The target is a bacterial HXXEE domain-containing protein.

Target sequence: MAADWKKHVLMNGIWLTFPALIWNIIFTSRLPAQFLPESFWKDIPVMVQHGENILRAFAFAMPAFFTLTSPASGRQGWVWYIAGTLVYFVSWLPLLFAPGSAWSTSMVGFMAPAYTPLIWLVGIGLLGTEFYFPLRYRPVYYIAPAVLFTIFHCTHVAIVYLRHF

Starting minibinder sequence: SKLEKMFELFLLFVRANYQIKKTYQKEAQKIAKEAEDAGDDDKKKAKKKARKLMLTAIIKNLATGAIVAKGIVKVAND

Predicted structure:
């Protein structure tokens, strides 16, 4: 009885959001000027702001409400998550350390940190197995809103890119 | 320490949410068993009752999450 809930602590989905959070905390002081809050949020349509923020809250809070599958059973989800997290981390490096490069000034390069998180968000969705809600877990319940979040987030970053370049 | 308090709040969150789910499962199973040999109208009423219990349990889960999140933020800011 008491031991049953403790495995849901160790296998809680929220742990998977921490690498991206820690990465962002470490590199906050090196963010390009376009990503600083006063620039990044300037003149962004209200609908884009609200949609992005609601969906961000879902994407980063919802994993706290579900349990991850065992490592043996979650091979596909782990591949998506680990590869996506690495690609996401690498996507920031040109913007942080080579902001004048051809890659960093291109739309695809500038926007890479916006669209690459979808890969590891898909991984999180595939790794979920059981809600704490009395609702059957299906990966699409997490992944579909994550895709929608990515669309809103990429729209936001595209506005920032086109405004600046 | 702050970190210890925040982790204890997270433990409370997980335990509370798990118990809400187990309570719902018990009640829903009881409703389904009582309606097993019932007529079509009574089975329909039982399904509606179970759906209400499910929605109530989800609201409790979300409310517990909101309360714990506020507690964690308060601890982090102290």
């Amino acid at each position: 009885m008491a031991a049953d809930w403790k495995k849901h602590v160790l296998m809680n989905g929220i742990w998977l959001t921490f690498p991206a959070l820690i990465w962002n905390i470490i590199f906050t002081s090196r963010l390009p000027a376009q990503f600083l809050p006063e620039s990044f949020w300037k003149d962004i349509p209200v609908m884009v702001q609200h949609g992005e923020n609601i969906l961000r809250a879902f994407a980063f809070a919802m994993p706290a409400f579900f349990t991850l599958t065992s490592p043996a059973s979650g091979r596909q989800g782990w591949v998506w998550y680990i590869a996506g997290t690495l690609v996401y981390f690498v996507s920031w490096l040109p913007l942080l350390f080579a902001p004048g490069s051809a890659w960093s000034t291109s739309m695809v390069g500038f926007m890479a940190p916006a669209y690459t998180p979808l890969i590891w968000l898909v991984g999180i969705g595939l790794l979920g197995t059981e809600f704490y809600f009395p609702l059957r877990y299906r990966p699409v319940y997490y992944i579909a809103p994550a895709v929608l979040f990515t669309i809103f987030h990429c729209t936001h970053v595209a506005i920032v890119y086109l405004r600046h370049f | 320490s702050k970190l210890e308090k925040m982790f204890e709040l997270f433990l409370l969150f997980v335990r509370a949410n798990y118990q809400i789910k187990k309570t719902y499962q018990k009640e829903a199973q009881k409703i389904a068993k009582e309606a097993e040999d019932a007529g079509d109208d009574d089975k329909k009423k039982a399904k509606k009752k179970a759906r209400k219990l499910m929605l109530t349990a989800i609201i409790k889960n979300l409310a517990t999450g909101a309360i714990v999140a506020k507690g964690i933020v308060k601890v982090a800011n102290d």

All structures and outcomes described here are computational predictions, and none has been tested experimentally.

Round 1 introduces F13W/N17F into the first helix of the starting design, the initial reference. Binder Phe13 lies against target Ala64, Phe65 and Tyr132, and binder Asn17 also meets Tyr132. Computed binding drops sharply, and the binder can no longer be placed reliably. Two enlarged side chains a helical turn apart may crowd this patch, although their effects cannot be separated.

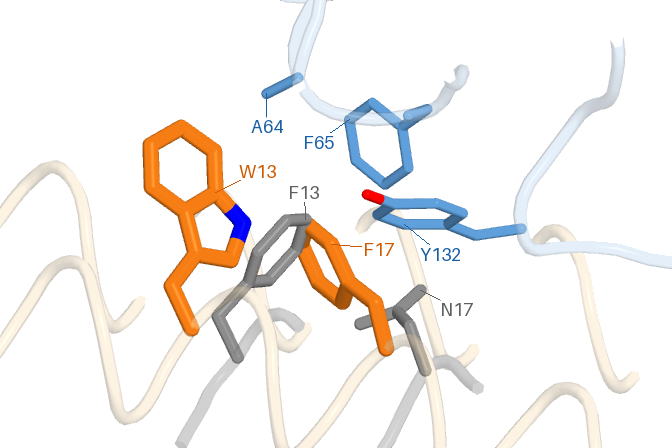
F13W/N17F is shown with the old side chains in gray, the new ones in orange and target Ala64, Phe65 and Tyr132 in blue. Dashes in these pictures mark polar contacts in a single prediction; the text counts only contacts that most of the models share.

Round 2 tests F13Y alone, adding a hydroxyl to the ring that touches target Ala64, Phe65 and Tyr132. Computed binding again goes far down. No dependable complex emerges to show why, but the hydroxyl may be hard to accommodate among the starting design's side chains.

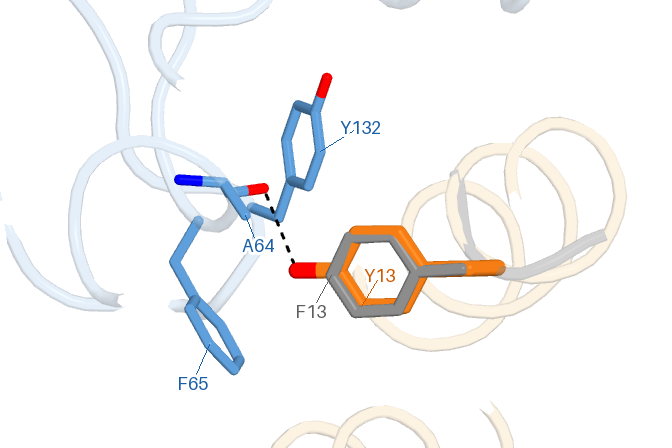
F13Y is shown beside target Ala64, Phe65 and Tyr132.

Round 3 makes N61R/L62Y in the second helix. Binder Asn61 hydrogen-bonds to the backbone of target Tyr132 and touches Phe133, while binder Leu62 rests on target Phe65 and Phe133. The result is a large fall in computed binding. The binder's placement becomes uncertain, perhaps because one or both of the larger, polar side chains fit poorly against these aromatic rings.

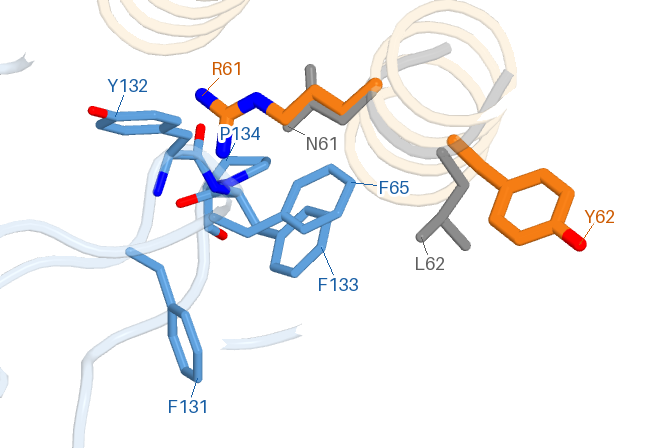
The N61R/L62Y variant is laid onto the reference pose, with target Phe65 and Phe131 through Pro134.

Round 4 applies N17Q, lengthening by one methylene the amide side chain that contacts target Tyr132. Computed binding goes up substantially, and this variant becomes the reference. Binder Gln17 keeps the Tyr132 contact and also reaches target Phe65. Meanwhile, binder Phe13 and Val14 lose touch with Tyr132, and binder Asn61 gives up its backbone hydrogen bond. The longer amide may sit more comfortably against this aromatic patch and let its neighbours settle differently.

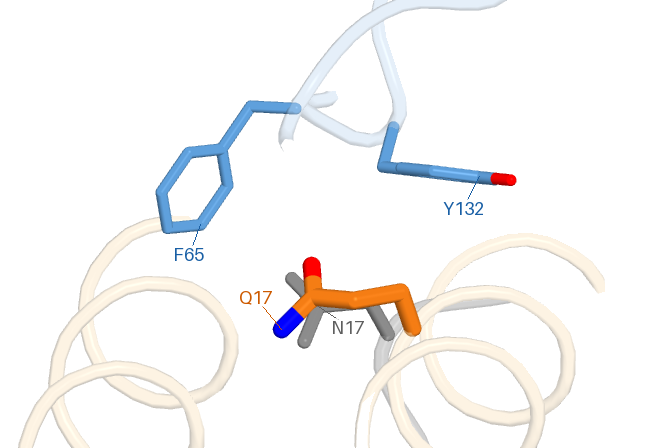
N17Q is shown with target Phe65 and Tyr132.

Round 5 combines M6L/L11A. Binder Met6 has no persistent contact with the target, whereas binder Leu11 lies on target Trp5 and Val9. Computed binding is essentially unchanged, and the reference is kept. Leu6 likewise finds no lasting partner, and Ala11 only grazes Trp5 and Val9, which suggests that the leucine's packing there contributes little.

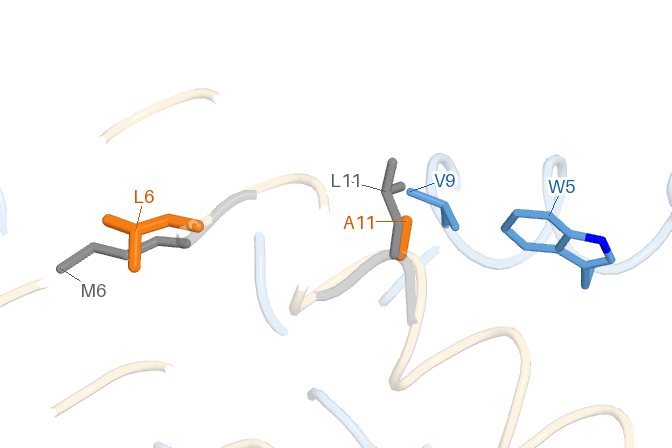
M6L/L11A is shown with target Trp5 and Val9.

In round 6, F7W enlarges a binder ring that rests on target Trp15 in the reference. Computed binding goes down. Trp7 touches target Val9 as well as Trp15, so the contacts do not account for the decline.

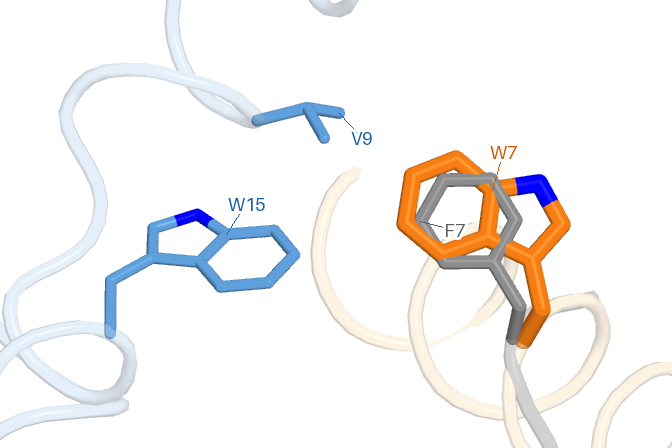
F7W is shown next to target Val9 and Trp15.

Round 7 tests F10Y/N61A. Binder Phe10 sits among target Val9, Asn12, Ile14 and Trp15, and binder Asn61 touches target Phe133. Computed binding falls steeply. Tyr10 keeps those neighbours and adds hydrogen bonds to Trp15 and the Val9 backbone, while Ala61 still meets Phe133. Binder Tyr18 gains a hydrogen bond to target Asp4, but binder Lys21 loses its bond to the target Phe131 backbone, and binder Leu62 leaves Phe133. The new bonds may not repay the cost of taking a hydroxyl out of water, though N61A could also be responsible.

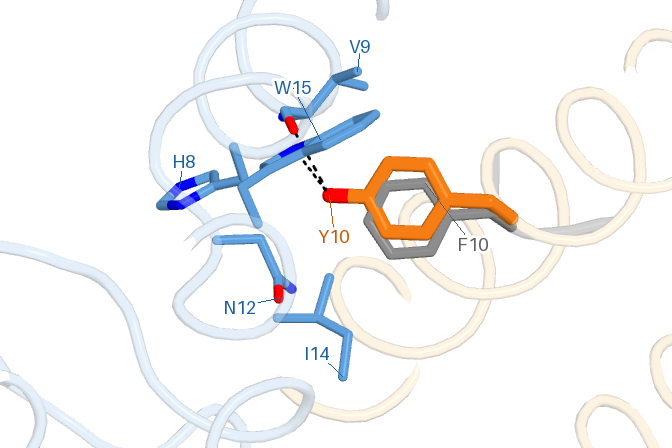
F10Y is shown among target His8, Val9, Asn12, Ile14 and Trp15.

Round 8 introduces F13Y/A57T. In the reference, binder Phe13 contacts target Ala64 and Phe65, and binder Ala57 contacts target Pro134. Computed binding goes up, and both mutations join N17Q in the new reference. Tyr13 hydrogen-bonds to the backbone of Ala64 and lies against Ala64 and target Tyr132. Thr57 stays on Pro134, and binder Gln17 no longer reaches Phe65. Because F13Y alone is strongly unfavorable in the starting design, its effect appears to depend on context. Gln17 or Thr57 may help the hydroxyl find its partner, but neither new mutation can be credited alone.

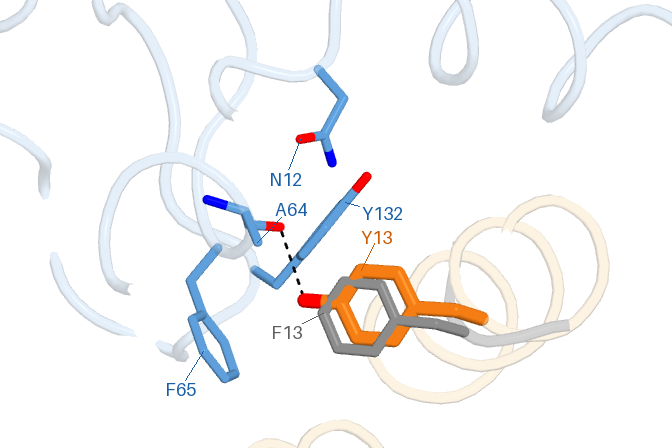
F13Y is shown with target Asn12, Ala64, Phe65 and Tyr132.

Round 9 makes M54I, replacing a binder methionine that spans target Pro134 and Leu135. Computed binding holds about level, so the reference stands. The shorter, branched Ile54 retains only Pro134, implying that the Leu135 contact is dispensable.

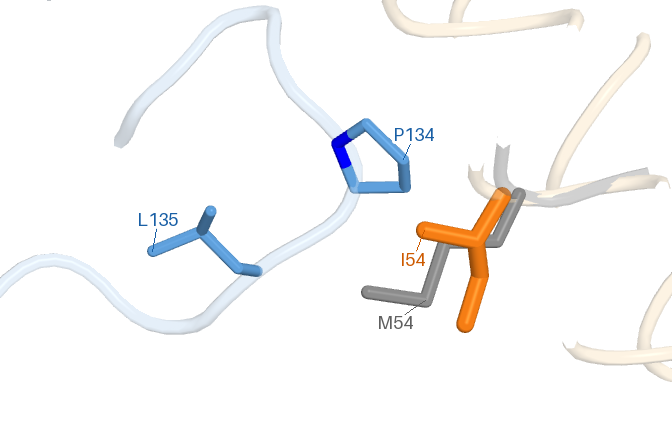
M54I is shown beside target Pro134 and Leu135.

Round 10 brings in L11F/Q17M, where binder Leu11 touches target Trp5 and Val9 and binder Gln17 touches target Tyr132. The pair sends computed binding down. Phe11 keeps the same partners, and Met17 adds target Phe65. Binder Lys21 picks up Tyr132, but binder Phe7, Tyr13 and Val14 part from target Val9, Tyr132 and Trp5, respectively. Either mutation may disturb how the first helix is seated.

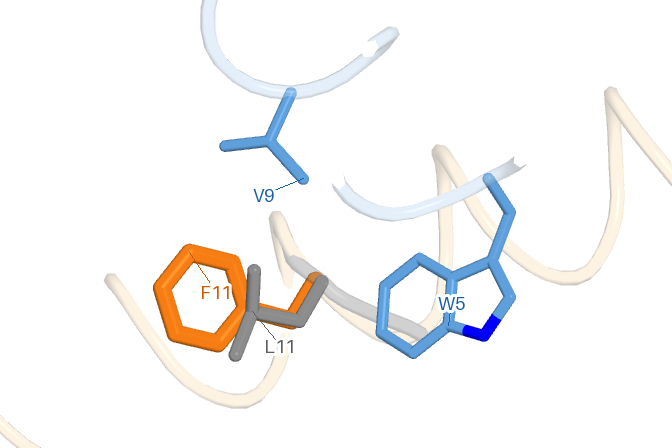
L11F is shown against target Trp5 and Val9.

Round 11 tests Q17A/M54Q, altering the binder glutamine on target Tyr132 and the binder methionine on target Pro134 and Leu135. Computed binding goes down by a wide margin. Ala17 still touches Tyr132, and Gln54 contacts Pro134 and hydrogen-bonds to its backbone but misses Leu135. Binder Tyr18 bonds to target Asp4 and binder Lys21 meets Tyr132, while binder Phe7 and Val14 lose target Val9 and Trp5, respectively. Reduced bulk at position 17, added polarity beside a hydrophobic loop, or both could explain the loss.

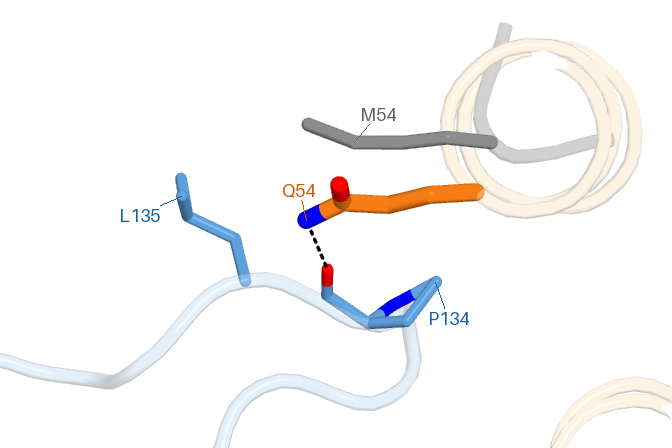
M54Q is shown with target Pro134 and Leu135.

In round 12, I58M changes a binder residue seated on target Phe133 and Pro134. A large drop in computed binding follows. The binder shifts on the target, and Met58 now meets target Leu21, Asn24 and Ile25. The compact, branched isoleucine probably holds the second helix against the loop in a way that flexible methionine cannot.

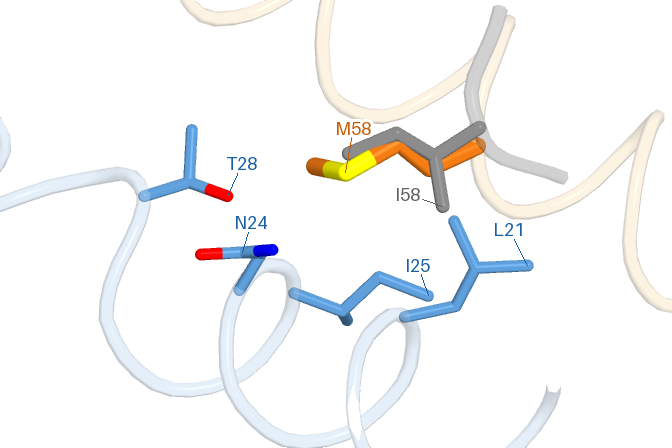
I58M is shown with the reference binder laid onto the new pose, near target Leu21, Asn24, Ile25 and Thr28.

Round 13 applies F10V to the binder ring surrounded by target Val9, Asn12, Ile14 and Trp15. Computed binding falls heavily. Val10 merely brushes Trp15. Binder Phe7 also loses Val9 and binder Lys21 loses its bond to the target Phe131 backbone, although binder Tyr18 gains one to target Asp4. Valine is hydrophobic but apparently too small to fill this site.

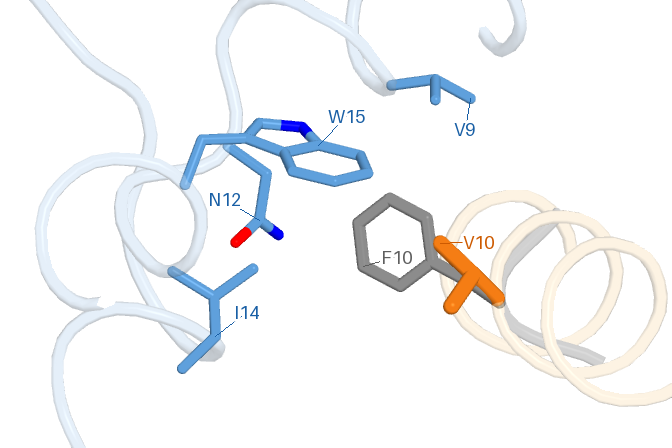
F10V is shown among target Val9, Asn12, Ile14 and Trp15.

Round 14 combines F7I/Q17R. Binder Phe7 covers target Val9 and Trp15, and binder Gln17 lies on target Tyr132. Computed binding goes far down, and no reliable arrangement of the two chains is found. Removing the ring or placing a charge against a largely nonpolar patch could each be the cause.

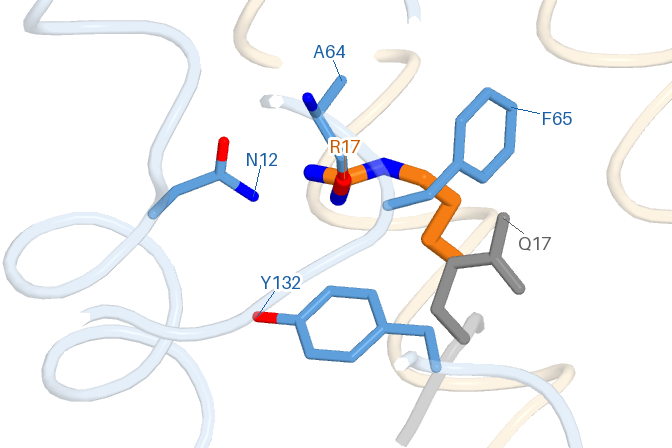
Q17R is shown with target Asn12, Ala64, Phe65 and Tyr132.

Round 15 makes L11V, shortening the binder side chain on target Trp5 and Val9. Computed binding stays about where it was, and the reference is retained. Val11 keeps both partners, though binder Val14 loses Trp5 and binder Tyr18 loses target His8. As with alanine, position 11 seems to tolerate a smaller residue.

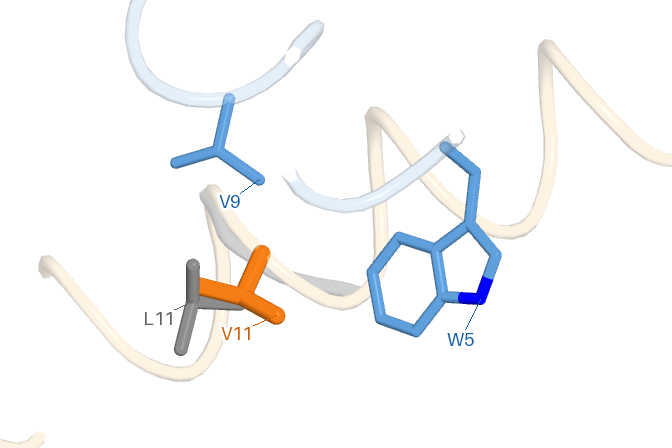
L11V is shown beside target Trp5 and Val9.

Round 16 tests G65F/V73A. Binder Gly65 makes only faint contact with target Phe65, and binder Val73 has no stable partner on the target. There is no appreciable change in computed binding, and neither mutation is carried forward. The binder's new Phe65 lies against target Ala61, Ala64 and Phe65. Binder Tyr18 bonds to target Asp4, and target Tyr132 gains contact with binder Asn61 while losing binder Tyr13. These gains and losses may cancel.

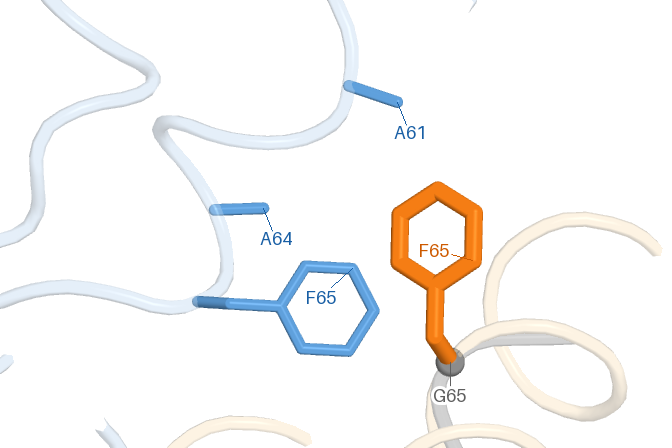
Binder mutation G65F is shown with target Ala61, Ala64 and Phe65.

Round 17 introduces F10Q/Y13R. Binder Phe10 occupies the site formed by target Val9, Asn12, Ile14 and Trp15, while binder Tyr13 bonds to the target Ala64 backbone and touches Ala64 and Tyr132. Computed binding plunges, leaving no trustworthy model of the complex. Exchanging both rings for flexible polar side chains probably removes much of the central packing, though the share of each is unknown.

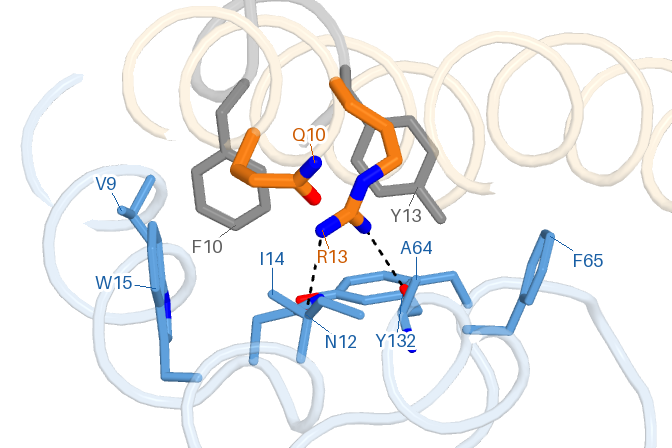
F10Q/Y13R is shown with target Val9, Asn12, Ile14, Trp15, Ala64, Phe65 and Tyr132.

The best design overall is the reference from round 8, carrying F13Y/N17Q/A57T. Its computed binding is far above that of the starting design, and its interface is predicted with confidence.

Final sequence: SKLEKMFELFLLYVRAQYQIKKTYQKEAQKIAKEAEDAGDDDKKKAKKKARKLMLTTIIKNLATGAIVAKGIVKVAND

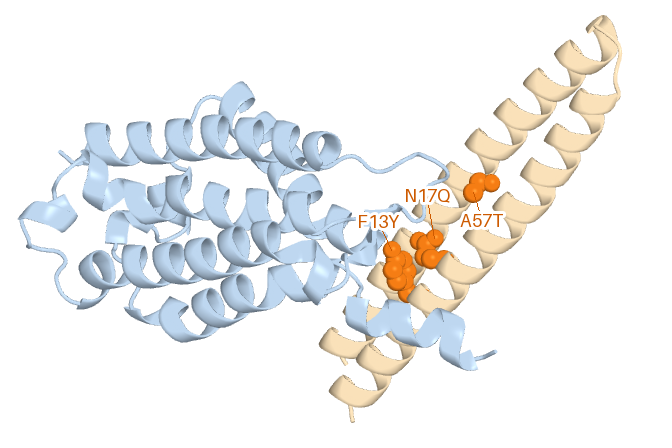
The final complex is shown with the target in pale blue, the binder in pale orange and the side chains that differ from the start as orange spheres.

The predictions favor a binder whose first helix covers the target's hydrophobic surface around Val9, Ile14 and Trp15 with phenylalanines at positions 7 and 10. Tryptophan at 7 and valine at 10 each lower computed binding on their own, and every paired replacement at these positions also fares worse. Facing target Ala64 and Tyr132, the preferred residues are a neutral glutamine at 17, the clearest single gain, and a tyrosine at 13 that bonds to the target backbone. That tyrosine is favored only in the company of Gln17 and Thr57. Farther along, binder Tyr18 lies on target Asp4, Trp5 and His8, and binder Lys21 forms a salt bridge with target Glu130, although neither is tested by mutation.

On the second helix, the predictions favor covering the target's Phe133 to Leu135 loop with a branched isoleucine at 58 and a hydrophobic methionine or isoleucine at 54, alongside Thr57. Binder position 11 accepts smaller nonpolar residues, and a ring at binder position 65 brings no evident benefit. The changes to avoid are methionine at 58, loss of the ring at 10 and, on the evidence of paired mutations only, arginine at 13, 17 or 61 or bulkier rings at 13 and 17 together. Extra contacts and hydrogen bonds do not by themselves raise computed binding, which appears to depend more on side chains whose size and shape match the target's surface.